# Designing a minibinder for an LD-carboxypeptidase domain protein

The target is an LD-carboxypeptidase N-terminal domain-containing protein from Burkholderiaceae.

Target sequence: MIELMDPTREIEGGQAAYAPRPASLAGKRVALIENTKYNSDNILKRIGDLLVRDYGAASYKIYRKRYSSVPAHEEILRDVQENCDVMVAGVGDCGSCSSGSVLDGILLEMRNIPSASIITHLFKNTGRAMARQWGDPDYRFLIMEHPIANLPDDLLQQRAETIVGQVVELLLTDPIELRKAA

Starting binder: GRKMEMAKERREAFFRVMWNDHKENGLSKEAFKEDFLGVAAIFMYMTRKNPELSMDELAEFFADLLEILLEEYQ

Predicted complex (target, then binder):
């Protein structure tokens, strides 16, 4: 599917190169890749706090991308591979940052890190198109209600609480199996 | 050649989807222009990993995408 601009043998023969999922988040180290947009780091930290508090994750480490509209640079990808077990990226709340956050997930799945990318609903179709461009056209990512950038803390907390179960489900269940069960 | 033409069609399809999201959600033309430039940067970054592409081919790549922006933005 992404052969014409960046032909890769990693995609040959497989629809999705999803990382193997752990049985639980207990003791797992979570990478949070925020995209520099307003409240991106705040919402991801709230999700990370819930993963630690309610799902037994050992810790999280937040990574700030250089720009919202580019994929995480090699140093981030390598550090996540070396120091983390799962990843959450987002929140993409524009066409370009949504595209970037979806791509972050694809790139880390290819590096054996279970990933959950989050974008807002206004860009659902754009995120699907980016998945088609560089990954599996059915690549699973998560949708949060728009907007995020201007939300006060209590609404950010509410958004995190609303989505965290889906984050856990995506990090612990083979996305191909999720599509079949749905 | 044929690879570049198929890649052009896929790029065009992507930006049409993004433009339609902007229109349907009432987002400004300025927001689309910024998102266009951001995604163009993504494509350039990913394309740069292909050492067989020349700078002339990369320039044609951006010219083709700009035509879509001008057509839809008008």
């Amino acid at each position: 599917m992404i052969e014409l601009m960046d032909p890769t043998r990693e995609i040959e023969g497989g629809q999705a190169a999803y990382a193997p999922r752990p049985a639980s988040l207990a003791g797992k180290r979570v990478a949070l890749i925020e995209n520099t947009k307003y409240n991106s780091d705040n919402i991801l930290k709230r999700i990370g706090d819930l993963l630690v508090r309610d799902y037994g994750a050992a810790s999280y480490k937040i990574y700030r991308k250089r720009y919202s509209s580019v994929p995480a640079h090699e140093e981030i990808l390598r550090d996540v591979q070396e120091n983390c077990d799962v990843m959450v990226a987002g929140v993409g709340d524009c066409g370009s940052c949504s595209s970037g956050s979806v791509l972050d997930g694809i790139l880390l799945e290819m590096r054996n890190i279970p990933s959950a990318s989050i974008i807002t609903h206004l860009f659902k179709n754009t995120g699907r198109a980016m998945a088609r461009q560089w990954g599996d056209p059915d690549y699973r990512f998560l949708i949060m209600e728009h907007p995020i950038a201007n939300l006060p803390d209590d609404l950010l907390q509410q958004r995190a609480e609303t989505i965290v179960g889906q984050v856990v489900e995506l990090l612990l269940t083979d996305p191909i199996e999720l599509r079949k069960a749905a | 050649g044929r690879k570049m033409e198929m890649a052009k069609e896929r790029r065009e399809a992507f930006f049409r989807v993004m433009w339609n999201d902007h229109k349907e959600n009432g987002l400004s033309k300025e927001a689309f222009k910024e998102d266009f430039l951001g995604v163009a940067a993504i494509f350039m970054y990913m394309t740069r990993k292909n050492p067989e592409l020349s700078m002339d081919e990369l320039a044609e790549f951006f010219a083709d995408l700009l035509e879509i922006l001008l057509e839809e933005y008008q």

All structures and binding outcomes here are computed, not measured.

## Ala7Leu and Thr47Phe

Problem: Is the Ala7Leu/Thr47Phe variant expected to bind less well than the baseline, initially the starting binder?

Solution: Yes, weaker binding is predicted. Binder Leu7 in helix 1 and Phe47 in helix 2 reach target Pro7 and Met5, respectively, where the smaller originals make no lasting contact. These added hydrophobic contacts do not explain the decline.

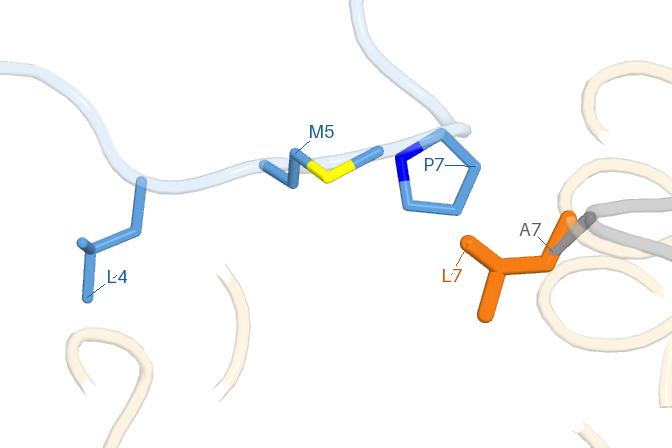
Ala7Leu near target Leu4, Met5 and Pro7, with the old side chain gray, the new one orange and target residues blue. Here and below, any dashes link polar atoms that lie close in one sampled model; the text follows the consensus of the predictions, so the two can differ.

## Val39Glu and Thr47Val

Problem: Do Val39Glu and Thr47Val improve, impair or maintain predicted binding?

Solution: They likely impair it severely. In helix 2, Glu39 keeps valine's contact with target Ser96 and adds a hydrogen bond to Ser99, while Val47 reaches target Pro7. However, binder Phe14 loses target Thr126, and binder Met18 loses Gly95. Burying a charge may cost more than the new bond repays.

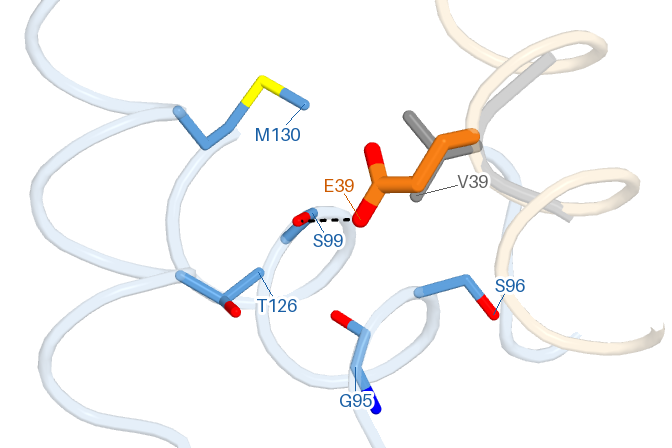
Val39Glu beside target Gly95, Ser96 and Ser99.

## Val17Ala and Asp21His

Problem: Is predicted binding impaired by Val17Ala with Asp21His?

Solution: Yes, greatly. In helix 1, Ala17 gives up valine's contacts with target Asn125 and Ala129. Binder Asp21 hydrogen-bonds to the side chains and backbone of target Asn125 and Thr126, whereas His21 turns to Leu122 and Phe123. Histidine probably cannot replace a compact carboxylate at the start of this target helix.

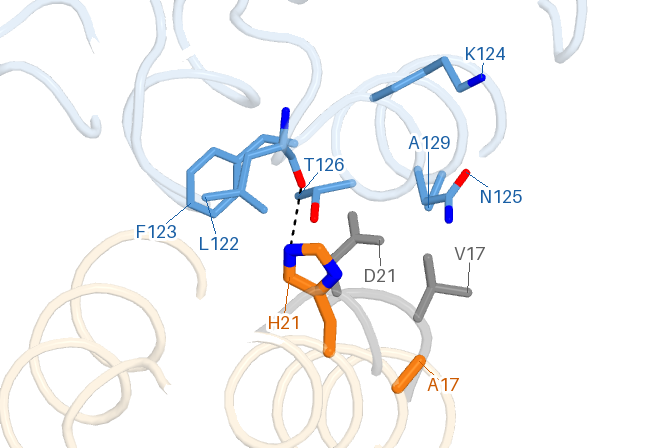
Asp21His and Val17Ala near target Leu122, Phe123, Asn125, Thr126 and Ala129.

## Leu27Val and Tyr45Asn

Problem: Could you check whether the Leu27Val/Tyr45Asn variant is predicted to outperform the baseline?

Solution: It is a far poorer predicted binder. Val27, in a loop, still touches target Phe123, but Asn45 in helix 2 loses tyrosine's contact with target Pro71. The binder repositions, and its Ile42 and Phe43 lose contacts too. An aromatic ring against proline may help seat this helix.

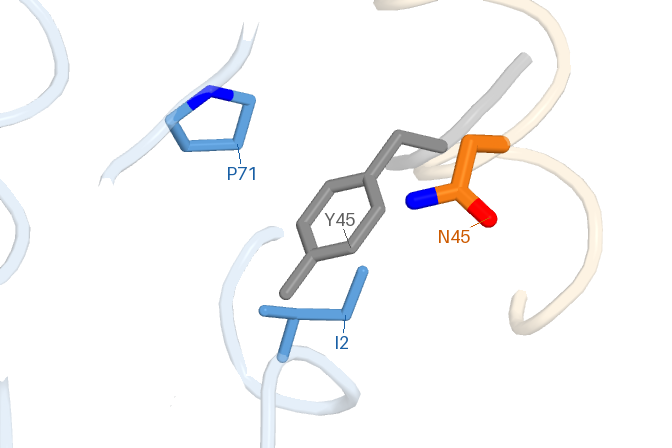
Tyr45Asn with target Ile2 and Pro71.

## Asn25Phe and Val39Lys

Problem: Is the Asn25Phe/Val39Lys variant predicted to bind less well than the baseline?

Solution: Yes, much weaker binding is predicted, and no reliable complex emerges. Binder Asn25 in helix 1 hydrogen-bonds to the backbone of target Leu122, which a phenyl ring cannot do. Lysine, like glutamate earlier, may be too long and charged for Val39's place against target Ser96.

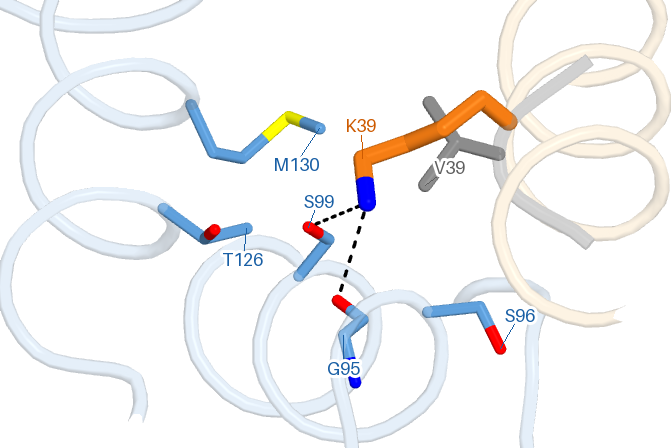
Val39Lys near target Gly95, Ser96 and Ser99.

## Met18Ser and Asp21Tyr

Problem: What is the estimated effect of Met18Ser with Asp21Tyr?

Solution: Predicted binding suffers greatly, and the binder's placement becomes uncertain. Serine is probably too short to reach target Gly95 and Thr126 as Met18 does from helix 1. Tyrosine seems too bulky to reproduce Asp21's hydrogen bonds with target Asn125 and Thr126.

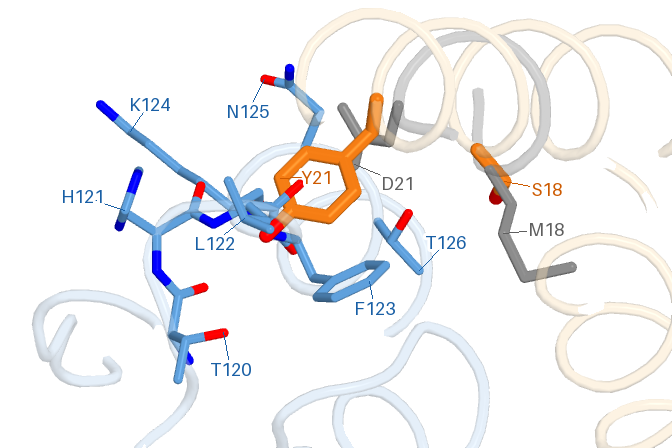
Asp21Tyr and Met18Ser, laid onto the baseline's pose, near target Phe123, Asn125 and Thr126.

## Arg10Ile and Asp35Val

Problem: Do Arg10Ile and Asp35Val impair predicted binding?

Solution: Yes, severely, leaving no trustworthy arrangement. Binder Arg10 in helix 1 only grazes the target in this baseline. Asp35 in helix 2, however, nestles against target Cys94 and hydrogen-bonds to the Gly95 and Ser96 backbone and the Ser96 side chain. Valine's side chain cannot accept hydrogen bonds, making it the likelier cause.

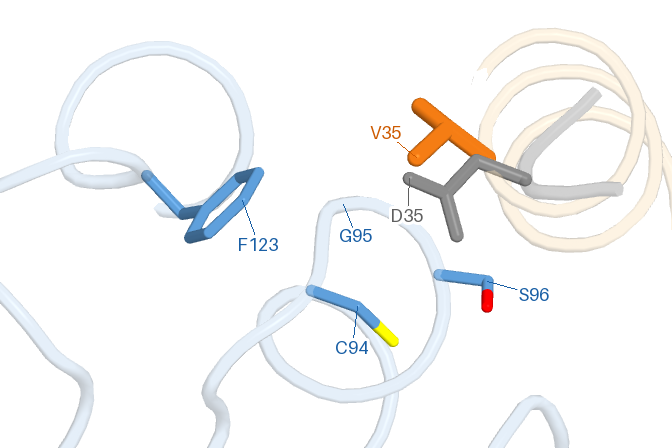
Asp35Val beside target Cys94, Gly95 and Ser96.

## Phe43His and Asn50Gln

Problem: Is the Phe43His/Asn50Gln variant a better predicted binder than the baseline?

Solution: Yes, it is, and it becomes the baseline. In helix 2, His43 keeps phenylalanine's contact with target Trp134 but loses Gln133, while binder Thr47 gains Trp134. Loop position 50 has no persistent contact with either amide. The contacts do not explain the gain, and neither mutation can claim it alone.

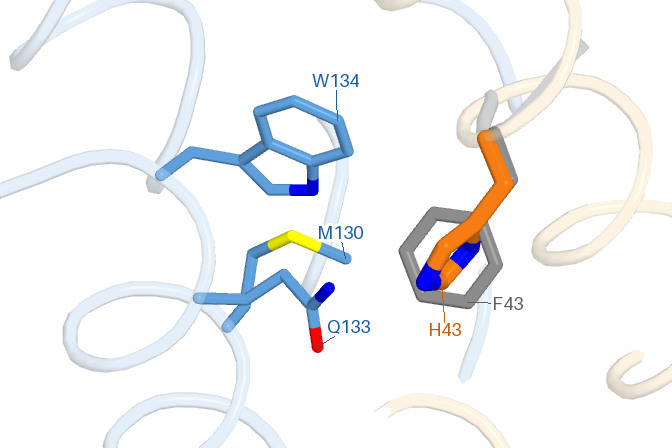
Phe43His against target Met130, Gln133 and Trp134.

## Met6Ala and Ile42Val

Problem: Is the Met6Ala/Ile42Val variant expected to bind less well than the new baseline?

Solution: Yes, weaker binding is predicted. Binder position 6 in helix 1 stays free of stable contacts. In helix 2, Val42 keeps target Ser69 but trades Ser99 for Val70, and the binder settles differently. Isoleucine's extra carbon may help fill this site.

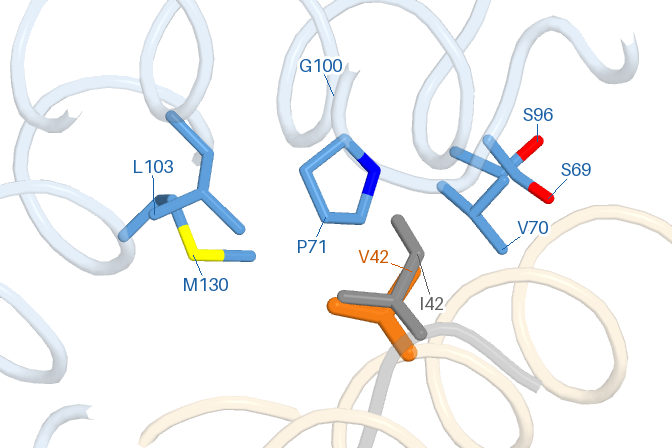
Ile42Val near target Ser69, Val70 and Pro71.

## Val17Ser and Glu52Ile

Problem: Do Val17Ser and Glu52Ile improve, impair or maintain predicted binding?

Solution: They likely maintain it, and the baseline stays. Ser17 only brushes target Asn125 and Ala129, against which valine rests, and loop residue Ile52 makes a faint new contact with target Glu12. This tolerance suggests that Asp21His, more than Val17Ala, accounts for that pair's decline.

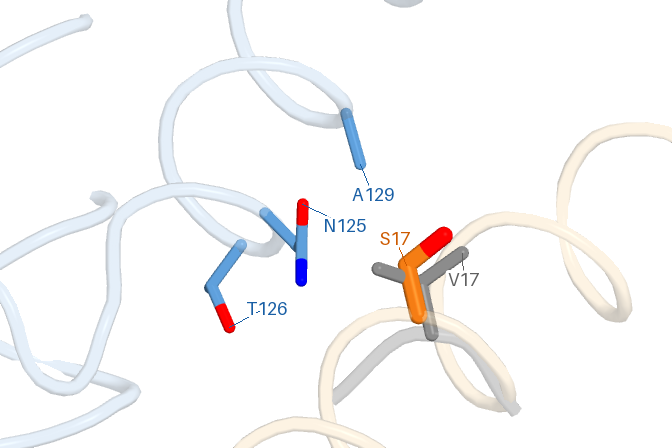
Val17Ser facing target Asn125, Thr126 and Ala129.

## Phe14Lys and Asp35Ala

Problem: Is predicted binding impaired by Phe14Lys with Asp35Ala?

Solution: Yes, greatly, and no dependable binding mode is found. Lysine puts a charge where binder Phe14 in helix 1 covers the nonpolar target residues Ala129 and Met130. Alanine removes the carboxylate that bonds to target Gly95 and Ser96. Either change could be enough.

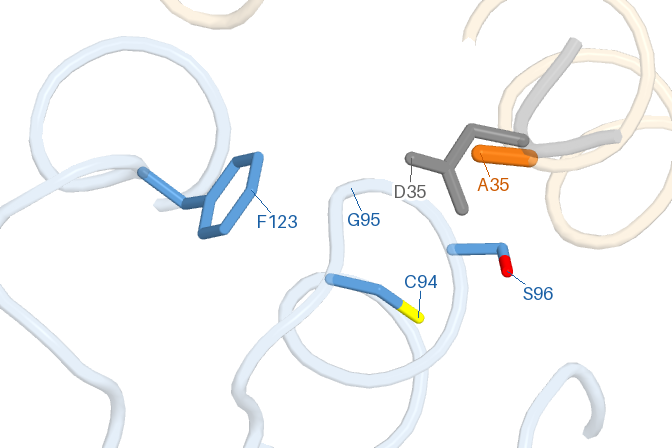
Asp35Ala, laid onto the baseline's pose, beside target Cys94, Gly95 and Ser96.

## Met6Asn and His43Phe

Problem: Could you check whether Met6Asn with His43Phe beats the baseline in predicted binding?

Solution: It does, and both mutations carry forward. Restored Phe43 touches target Met130 and Gln133 as well as Trp134, plausibly covering this patch better than polar histidine. Binder Arg10, through its backbone, and Arg11 gain hydrogen bonds to target Gln133, and binder Phe14 regains Thr126. Asn6 makes no lasting contact, though it may contribute indirectly.

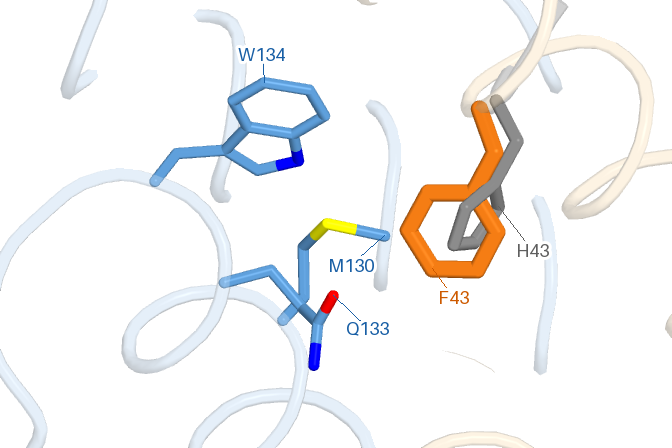
His43Phe against target Met130, Gln133 and Trp134.

## Arg11Pro and Gln50Arg

Problem: Is the Arg11Pro/Gln50Arg variant expected to bind less well than the baseline?

Solution: Yes, poorer binding is predicted. Pro11 forfeits arginine's salt bridge with target Glu10 and hydrogen bond to Gln133, and may distort helix 1. Binder Arg50 leaves target Glu10, which glutamine touches, for a salt bridge with target Asp6. That apparently does not compensate.

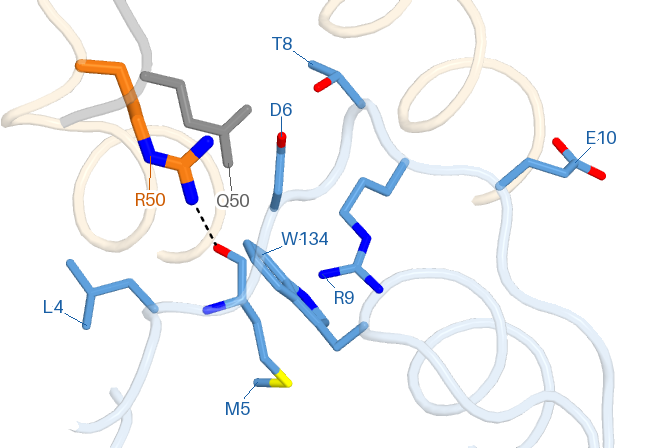
Gln50Arg near target Asp6, Arg9 and Glu10.

## Arg11His and Met18Asn

Problem: How do Arg11His and Met18Asn affect predicted binding?

Solution: They likely impair it severely. His11 still hydrogen-bonds to target Gln133, but binder positions 10 and 11 both lose their salt bridges with target Glu10. Asn18 hydrogen-bonds to target Thr126 but gives up Gly95. The new bond seems a poor exchange for charge pairing and methionine's nonpolar reach.

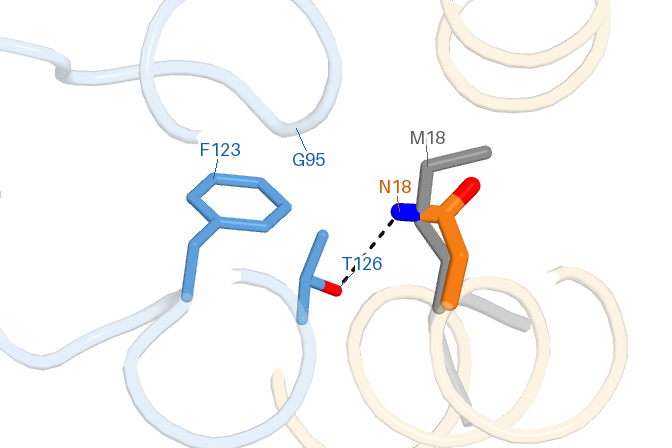
Met18Asn among target Gly95, Phe123 and Thr126.

## Phe43Tyr and Gln50Ala

Problem: Do Phe43Tyr and Gln50Ala impair predicted binding?

Solution: No, it is preserved, and the baseline stays. Tyr43 keeps target Gln133 and Trp134 and adds a hydrogen bond to Gln133, but loses Met130. Binder Arg10 and Arg11 lose their bonds to Gln133, and Ala50 gives up target Glu10. Gains and losses may roughly cancel.

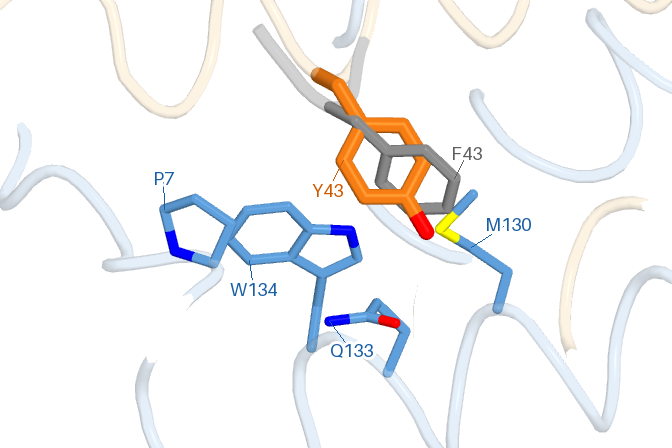
Phe43Tyr beside target Met130, Gln133 and Trp134.

## Arg11Lys and Asp35Asn

Problem: Is the Arg11Lys/Asp35Asn variant a better predicted binder than the baseline?

Solution: No, it is far poorer, with no credible docked structure. Lysine keeps the charge but may not link target Glu10 and Gln133 as arginine does. Asparagine keeps aspartate's shape but swaps an acceptor oxygen for a donor, probably a poor match for the backbone NH groups of target Gly95 and Ser96.

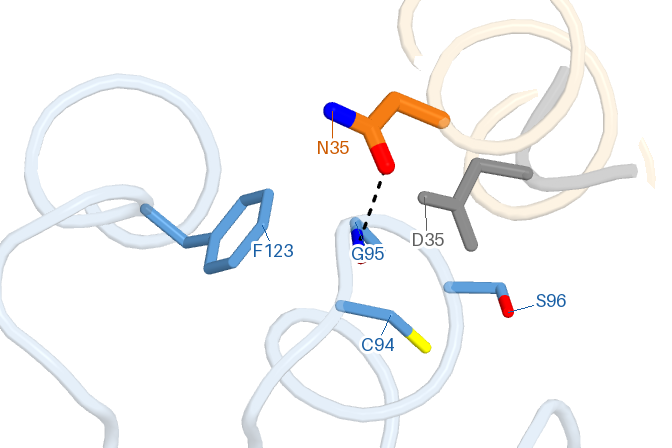
Asp35Asn beside target Cys94, Gly95 and Ser96.

## Arg10Lys and Met18Arg

Problem: Is Arg10Lys with Met18Arg expected to weaken binding?

Solution: Yes, a large loss is expected, and the complex cannot be modelled with confidence. Binder Arg10 forms salt bridges with target Glu10 and Glu12, which lysine may span less well. Arg18 would bring a bulky charge into methionine's place against target Gly95 and Thr126.

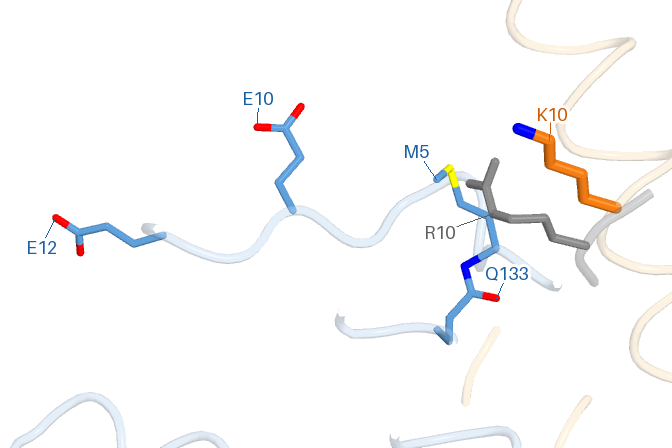
Arg10Lys near target Glu10, Glu12 and Gln133.

## What the target wants from a binder

The best design is the Met6Asn/His43Phe variant, which differs from the start only by Met6Asn and Asn50Gln.

Final binder: GRKMENAKERREAFFRVMWNDHKENGLSKEAFKEDFLGVAAIFMYMTRKQPELSMDELAEFFADLLEILLEEYQ

Its predicted binding is far better than the start's, and its interface is modelled with confidence. Asn6 has no stable target contact and Gln50 touches target Glu10, so the benefit may be largely indirect.

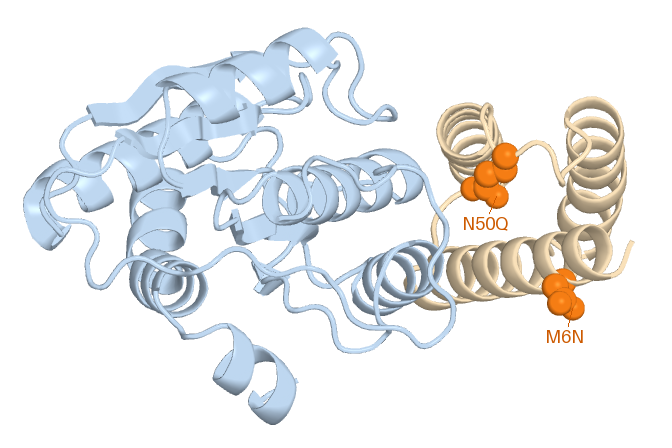
The whole final complex, with the target pale blue, the binder pale orange and the side chains that differ from the start as orange spheres.

The predictions favor aspartates at binder positions 21 and 35, accepting hydrogen bonds from target Asn125/Thr126 and Gly95/Ser96, respectively. Every variant replacing either fares far worse, although each also carries another mutation. Binder Asn25 adds a bond to the target's Leu122 backbone, and arginines at 10 and 11 suit target Glu10, Glu12 and Gln133.

They also favor hydrophobic binder residues around these anchors: Phe14 on target Ala129 and Met130, Met18 on Gly95 and Thr126, Val39 on Ser96, Ile42 on Ser69 and Ser99, Tyr45 on Pro71, and Met46 on Leu103 and Trp134. Position 43 suits phenylalanine or tyrosine against target Trp134, while position 17 tolerates serine.

The predictions disfavor charges at binder positions 14, 18 and 39, and smaller side chains at 18, 42 and 45. Extra contacts with the target's N-terminal segment do not by themselves signal better predicted binding.